Biochemist: The target is a winged helix-turn-helix domain-containing protein from Pseudomonadota, possibly just one domain of it: MPTAEAVLKRAGKPLRVREIVERAVAAGNLESAGSTPENTLSALLQRNISRLGAASKFKKVGPGLYQLRGRD

The starting antibody Fv is: VH: QVQLQESGPGLVKPSETLSLTCTVSGYSIGSSVAWGWIRQPPGKGLEWIGSISSDGSTNYNPSLKTRVTISVDTSKNQFSLKLSSVTAADTAVYYCARLSELESWRLGFYSLANDIWGQGTMVTVSS VL: QSALTQPPSASGSPGQSVTISCTGTSSDIGGDDFVSWYQQHPGKAPKLMIYEVSNRYSGVPDRFSGSKSGNTASLTVSGLQAEDEADYYCSSVLGTDYDVFGGGTKLTVL

Folding the sequences together gives this model.
């Protein structure tokens, strides 16, 4: 399971992209890169949701705010 | 093994509608992926037309959007392209392709890329 | 016209390295890491070689590598072989909504 998916599953609530990245780094599952991981993750999430629609595992619920679709 | 195969008329008259079908074998079209159409005029480069997810969500090239309809039929394991009001400029080889989730090694997330393509079918627009 | 600019041709001798550039804008290549590279032999469909700038697709030899700096992505083919002679297309994403392709580069192995 990709790290961002795992973070959102554990949280059980919507998170901002910055918080998804922070939790992933804190868990040791994502390196703190010299790049802009928040911008990169935001772009990956937006493209996934745009291209897959309701088939995406992710749902945007506000500006910069994401959750898993269909939580148990 | 996953295979995609384009089918439809090779000749279309100007002002009519180009209609193509992509048949998917070895893979369920209802999976969490998207399906795309790309074209290539003779001797020229690739042009993205659009994509559709298994649940009907679409994205279209803005330059073609008013003329393009992409549809999915999960019961037949097929997706289709209709391009209305064609001209000679629409003469091309038309490809269907699968847009798949691939691992992103940088962030442990999914990337999307066209990993499986059909063989292509030539469509000529001529009187 | 293509939204991404590639040189129309490139060439190298067997065993050498060739780099093909793909230049866009801050709205596509410069804005995200959705760069892919496709190889197309004459009469054949494109094949995915590289995705997300530098990730090799399954079965692609490690002599194919990708990189990006600013608004320019690059495909490098090292240890050139005769079968590498093909057309190469880059692609990116404008915003989140649609793919754009480069104009293509014909690679000739001398």
């Amino acid at each position: 399971m990709p790290t961002a998916e795992a973070v959102l599953k554990r949280a059980g609530k919507p998170l901002r992209v910055r918080e998804i990245v922070e939790r992933a780094v804190a868990a040791g599952n994502l390196e703190s890169a010299g790049s802009t991981p928040e911008n990169t993750l935001s772009a990956l999430l937006q493209r996934n949701i745009s291209r897959l629609g309701a088939a995406s595992k992710f749902k945007k619920v506000g500006p910069g705010l994401y959750q898993l679709r269909g939580r148990d | 093994q996953v295979q995609l195969q384009e089918s439809g008329p090779g000749l279309v008259k100007p002002s009519e509608t180009l209609s193509l079908t992509c048949t998917v074998s070895g893979y369920s079209i209802g999976s969490s992926v998207a399906w795309g159409w790309i074209r290539q005029p003779p001797g020229k480069g690739l042009e993205w037309i659009g994509s559709i997810s298994s649940d009907g969500s679409t994205n279209y090239n803005p330059s073609l959007k008013t003329r393009v309809t992409i549809s999915v039929d999960t019961s037949k394991n097929q997706f289709s392209l209709k391009l209305s009001s064609v001209t000679a400029a629409d003469t091309a080889v038309y490809y269907c392709a699968r847009l798949s989730e691939l691992e992103s090694w940088r962030l442990g997330f999914y990337s999307l890329a066209n990993d499986i393509w059909g063989q292509g079918t030539m469509v000529t627009v001529s009187s | 016209q293509s939204a991404l600019t590639q040189p129309p041709s490139a060439s190298g001798s067997p065993g050498q390295s060739v780099t093909i550039s793909c230049t866009g804008t801050s709205s596509d290549i410069g804005g995200d890491d959705f760069v892919s590279w496709y190889q197309q032999h004459p009469g054949k469909a494109p094949k995915l070689m590289i995705y997300e700038v530098s990730n090799r697709y399954s079965g692609v030899p490690d002599r194919f590598s990708g990189s990006k700096s600013g608004n320019t992505a690059s495909l490098t083919v090292s240890g050139l072989q005769a079968e590498d002679e093909a057309d190469y297309y880059c692609s990116s994403v404008l915003g989140t909504d649609y793919d754009v392709f480069g104009g293509g580069t014909k690679l000739t192995v001398l």

How does it sit?

Structural biologist: Every structure and outcome here is computed, and no binding has been measured. Numbering is sequential along each chain; H: and L: mark heavy- and light-chain residues, and target residues have no prefix. CDR-H3 lays H:Phe109 against a hydrophobic patch that includes Leu41, Leu44, Leu45 and Phe58. CDR-H2 meets the loop around Ala54, while the light chain faces the helix bearing Arg47 and Arg51.

Biochemist: What does the first round, H:S53D + H:Y110L + H:L112F, do?

Structural biologist: H:Ser53 hydrogen-bonds to the Leu52 backbone. In CDR-H3, H:Tyr110 touches Pro2 and Phe58 and bonds to Glu5, while H:Leu112 lies against Arg47 and Arg51. The modelled interface deteriorates sharply, leaving no reliable placement. Leucine cannot keep tyrosine's side-chain hydrogen bond, but any of the substitutions could be responsible.

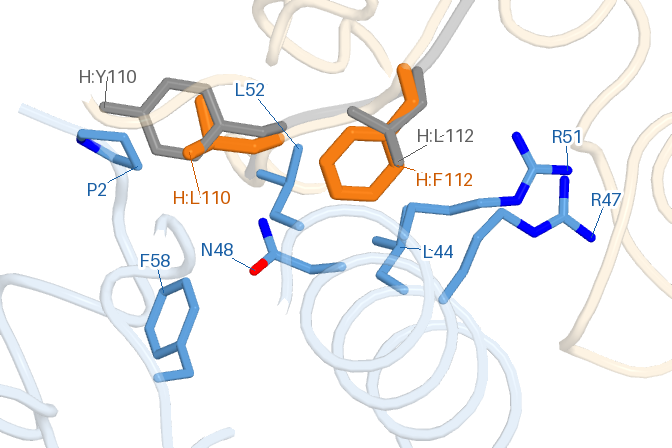
H:L112F and H:Y110L near Pro2, Arg47, Arg51 and Phe58, with old side chains gray, new ones orange and target residues blue. Throughout, dashed lines are the polar contacts of just the one model drawn; the description keeps to bonds found in a majority of the models.

Biochemist: And H:D55S + H:L99K + H:F109I?

Structural biologist: H:Asp55 bonds to the Ala54 backbone, H:Leu99 touches Arg51, and H:Phe109 covers the hydrophobic patch. Again the modelled interface deteriorates greatly, and the docking becomes uncertain. Lysine beside Arg51 may be repelled, and isoleucine may cover the patch poorly.

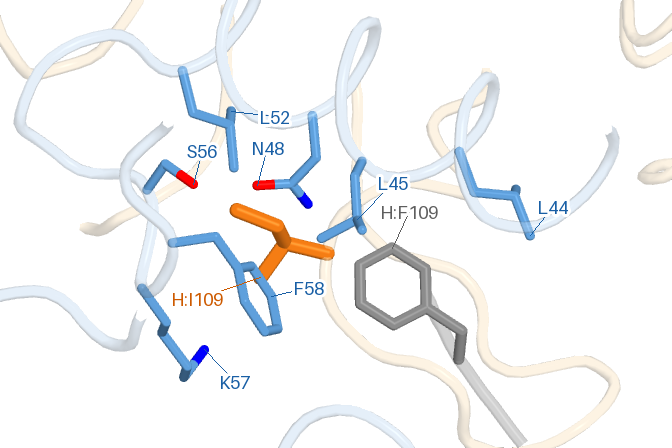
H:F109I, laid onto the earlier design's pose, near Leu44, Leu45 and Phe58.

Biochemist: What about L:F34I?

Structural biologist: L:Phe34, in CDR-L1, rests against Ala43, Leu44 and Arg47. The modelled interface improves, making this the baseline. Isoleucine keeps the same partners, so its smaller, branched shape may fit the helix better. Elsewhere, H:Ser32 gains a bond to Ala55, H:Tyr110 gains one to Lys57, and H:Trp48 reaches Arg51. The H:Ser53 hydrogen bond and the H:Glu101 salt bridge to Lys57 disappear.

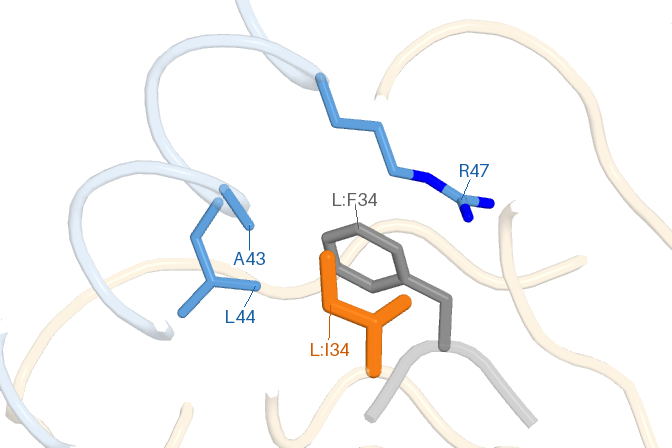
L:F34I beside Ala43, Leu44 and Arg47.

Biochemist: How does H:S57K fare?

Structural biologist: H:Ser57, in CDR-H2, only grazes Gly53. The modelled interface is essentially unchanged, so the baseline stays. Lysine touches Ser50 and Gly53 and bonds to the Ser50 backbone, perhaps gaining too little to offset restraining a flexible side chain.

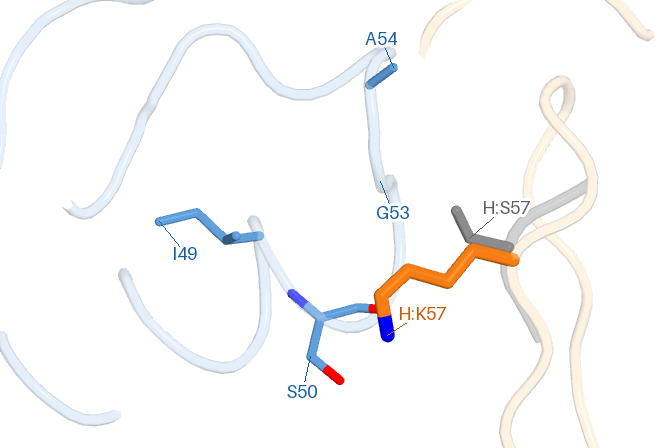
H:S57K near Ser50 and Gly53.

Biochemist: Next, H:S53T + H:G108F?

Structural biologist: H:Ser53 touches Leu52, and H:Gly108 pairs its backbone with those of Thr3 and Ala4. Here the modelled interface deteriorates. Those contacts survive and phenylalanine adds packing against Thr3 and Leu30, but H:Leu107 loses Pro37 and H:Phe109 loses Ala4. The added bulk may displace CDR-H3, though threonine could also contribute.

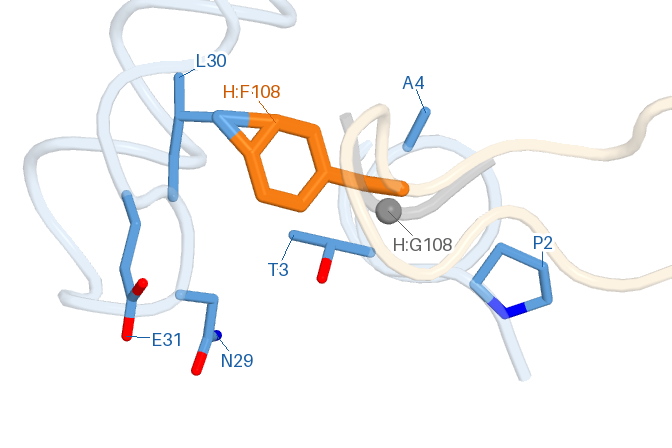
H:G108F near Thr3, Ala4 and Leu30.

Biochemist: What happens with L:I34L + L:D97G?

Structural biologist: L:Ile34 contacts Ala43, Leu44 and Arg47; L:Asp97, in CDR-L3, bonds to Ser50 and, through its backbone, to Arg51. The modelled interface deteriorates badly. Leucine keeps its partners, but glycine loses Ser50, and the H:Tyr110 bond to Glu5 also goes. Removing an acid near the arginines and loosening the loop is a plausible, unisolated cause.

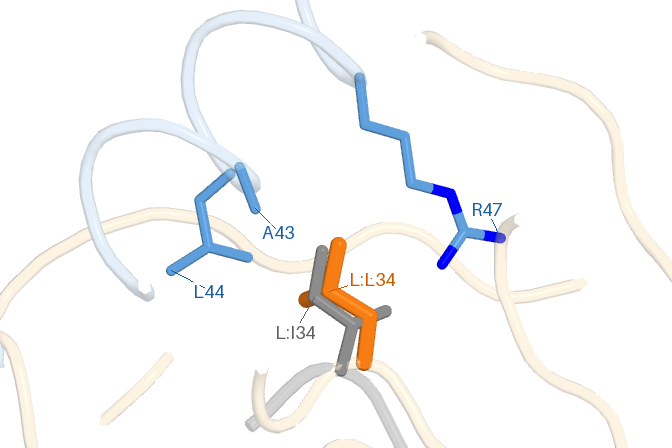
L:I34L beside Ala43, Leu44 and Arg47.

Biochemist: And H:S54L + H:L112Q?

Structural biologist: H:Ser54 brushes Ala55, while H:Leu112 lies against both arginines, its backbone bonded to Arg47. This round brings a large deterioration of the modelled interface, with no trustworthy binding mode. Glutamine may suit the arginines' hydrocarbon stems less well, or the new leucine may crowd CDR-H2.

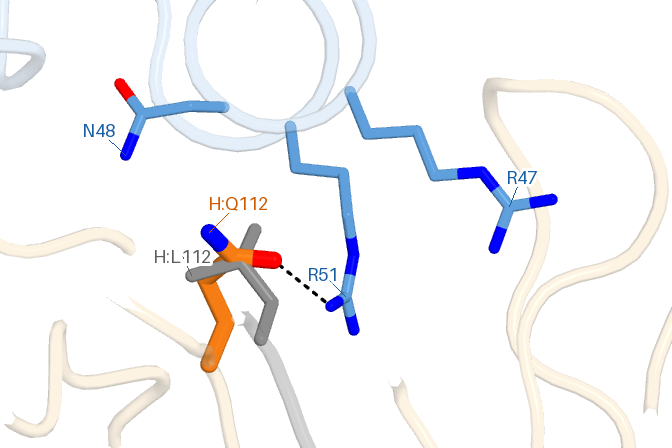
H:L112Q near Arg47, Asn48 and Arg51.

Biochemist: What does H:L107I + H:Y110W give?

Structural biologist: H:Leu107 touches Leu30, Pro37, Thr40 and Leu41. H:Tyr110 contacts Pro2 and Phe58 and bonds to Glu5 and Lys57. The modelled interface improves, and both substitutions join the baseline. Isoleucine retains only Pro37 and Leu41; tryptophan keeps Pro2, Phe58 and the Glu5 bond. Its broader ring may pack better, but the contacts alone don't explain the gain.

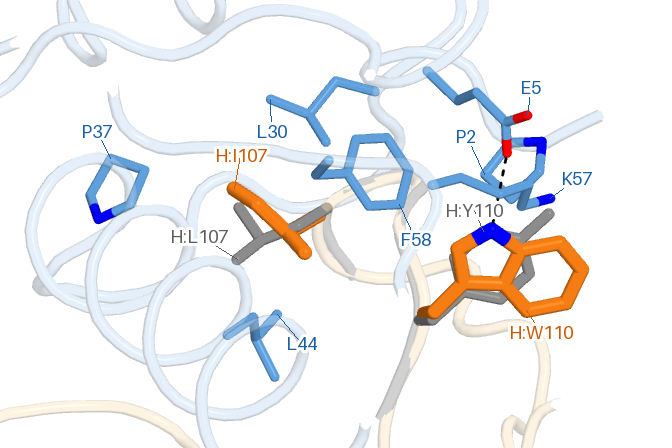
H:Y110W and H:L107I near Pro2, Glu5, Pro37 and Phe58.

Biochemist: What does H:S57K do on this baseline?

Structural biologist: H:Ser57 still makes only glancing contact with Gly53. The modelled interface holds about level, and serine stays. Lysine again reaches the Ser50 backbone, apparently to little net benefit.

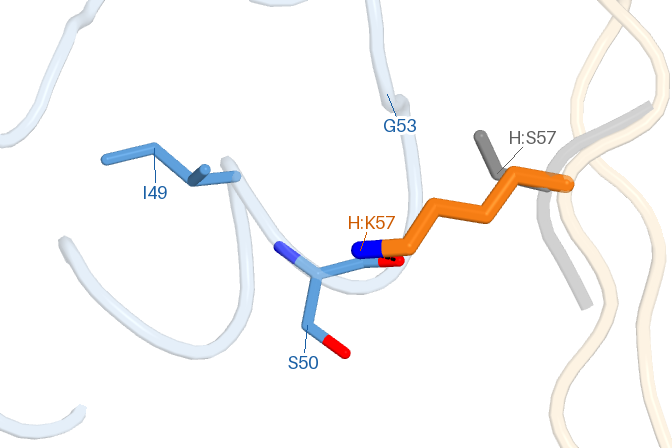
H:S57K near Ile49, Ser50 and Gly53.

Biochemist: How about H:I107L + H:G108K + H:W110D?

Structural biologist: H:Ile107 touches Pro37 and Leu41, H:Gly108 pairs with Thr3 and Ala4, and H:Trp110 engages Pro2, Glu5 and Phe58. With these substitutions the modelled interface deteriorates. Leucine shifts to Leu30 and Thr40, lysine loses Ala4, and aspartate keeps only Pro2. H:Phe109 also leaves Leu45 and Phe58, suggesting the loop slips, perhaps because an acid replaces a ring near Glu5.

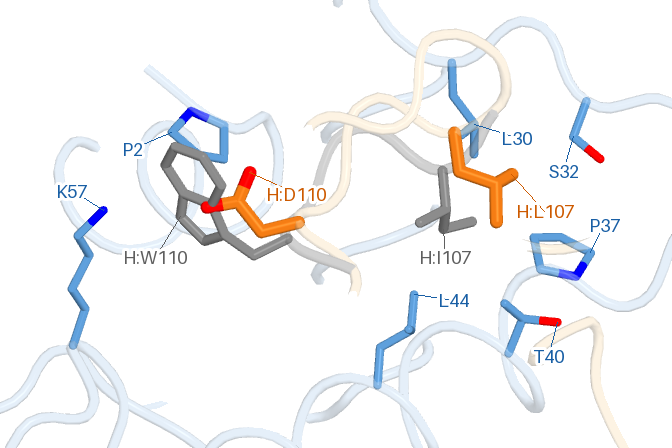
H:I107L and H:W110D near Pro2, Leu30, Pro37 and Thr40.

Biochemist: And H:S57K + L:D32Y + L:N55D?

Structural biologist: H:Ser57 skims Gly53, L:Asp32 in CDR-L1 touches Ala43, and L:Asn55 in CDR-L2 has no stable target contact. The modelled interface improves greatly, giving a new baseline. Tyrosine spreads across Asn39, Thr40 and Ala43, lysine bonds to the Ser50 backbone, and L:Asp55 stays clear of the target. H:Ser51 gains a bond to Arg51, and H:Ile107 moves onto Thr40 and Leu44. Since lysine alone changed little, the ring's wider coverage is the likeliest cause, though it is never tested separately.

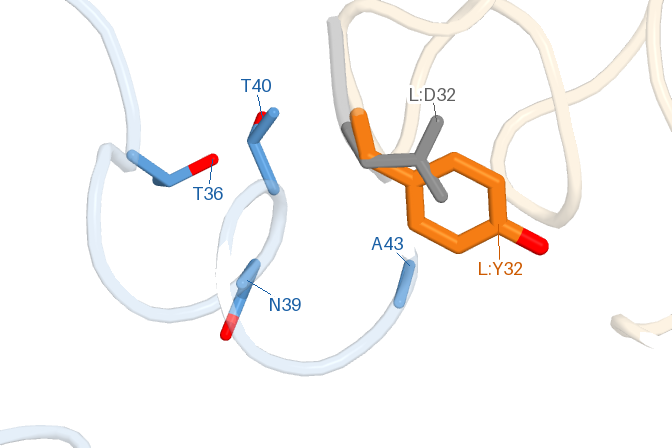
L:D32Y beside Asn39, Thr40 and Ala43.

Biochemist: What follows from H:K57N + H:L112Y?

Structural biologist: H:Lys57 engages Ser50 and Gly53, and H:Leu112 sits against Arg47 and Arg51. The modelled interface deteriorates markedly. Asparagine preserves lysine's contacts, whereas tyrosine trades the arginine packing for Asn48, and H:Ser51 loses Arg51. That points tentatively to a poor fit for tyrosine.

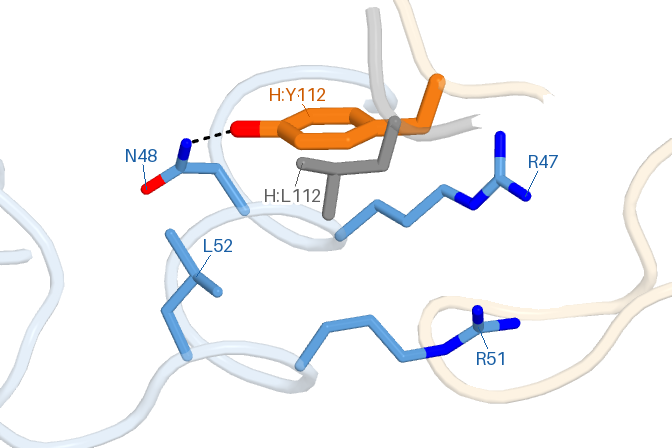
H:L112Y near Arg47, Asn48 and Arg51.

Biochemist: What about H:A34F?

Structural biologist: H:Ala34, in CDR-H1, lightly touches Arg51 and Leu52. This substitution alone makes the modelled interface deteriorate severely, with no dependable pose. There is probably no room for a ring.

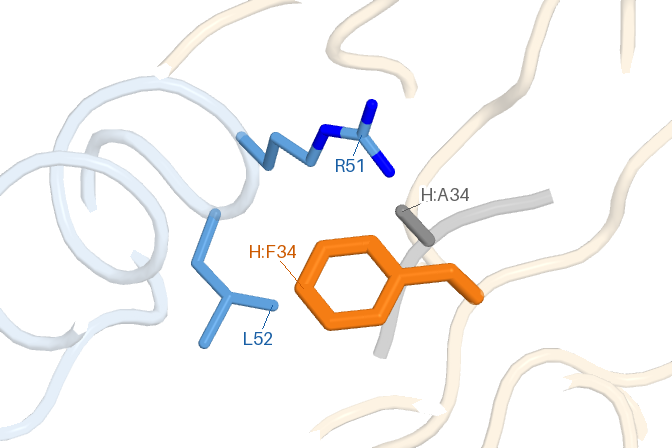
H:A34F near Arg51 and Leu52.

Biochemist: And L:D99K?

Structural biologist: L:Asp99, in CDR-L3, forms salt bridges with Arg47 and Arg51. The modelled interface deteriorates steeply, and the complex cannot be placed with confidence. Reversing the charge presumably turns attraction into repulsion.

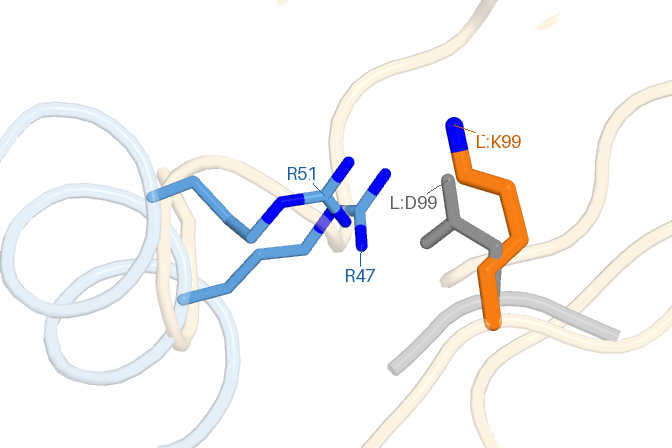
L:D99K, laid onto the earlier design's pose, beside Arg47 and Arg51.

Biochemist: What does H:S51E + H:D55L + L:D33H do?

Structural biologist: H:Ser51 bonds to Arg51, H:Asp55 to the Ala54 backbone, and the backbone of L:Asp33 to Thr40. The modelled interface deteriorates by a wide margin. Glutamate forms a salt bridge with Arg51, but leucine and histidine lose the old hydrogen bonds, and H:Asn59 lets go of Ser50 and Arg51. Those losses probably outweigh the new charge pair.

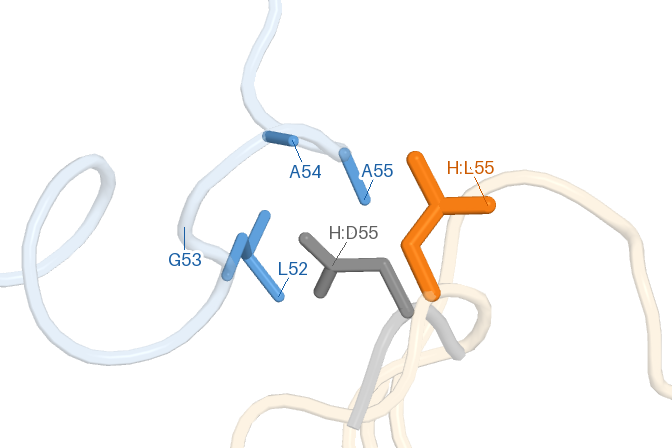
H:D55L near Gly53, Ala54 and Ala55.

Biochemist: Which design comes out best overall?

Structural biologist: The one carrying H:S57K + H:L107I + H:Y110W + L:D32Y + L:F34I + L:N55D. Its modelled interface is confidently predicted and greatly improved over the start: VH: QVQLQESGPGLVKPSETLSLTCTVSGYSIGSSVAWGWIRQPPGKGLEWIGSISSDGKTNYNPSLKTRVTISVDTSKNQFSLKLSSVTAADTAVYYCARLSELESWRIGFWSLANDIWGQGTMVTVSS VL: QSALTQPPSASGSPGQSVTISCTGTSSDIGGYDIVSWYQQHPGKAPKLMIYEVSDRYSGVPDRFSGSKSGNTASLTVSGLQAEDEADYYCSSVLGTDYDVFGGGTKLTVL

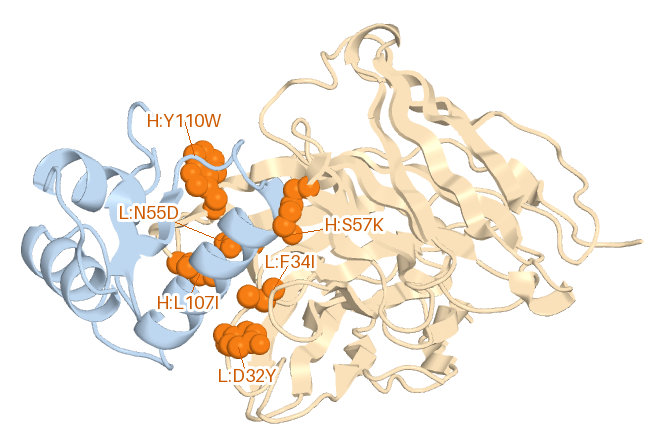
The final complex, with the target pale blue, the binder pale orange and side chains that differ from the start as orange spheres.

Biochemist: So what does this target want from a binder?

Structural biologist: Around Arg47 and Arg51, the predictions favor an acid at L:99, a small residue at H:34 and probably leucine at H:112. Along the Ala43 face they favor isoleucine over phenylalanine at L:34, and probably tyrosine at L:32.

From combined substitutions, so less certainly, they favor H:Phe109 on the hydrophobic patch beside H:Ile107, glycine at H:108, and an aromatic hydrogen-bond donor at H:110 for Pro2, Glu5 and Phe58. The same caution applies to keeping H:Asp55 and L:Asp97 for their bonds to Ala54 and Ser50.

They disfavor positive charge facing the arginines and bulk at H:34 or, probably, H:108. Extra contacts alone, as at H:57, need not improve the modelled interface.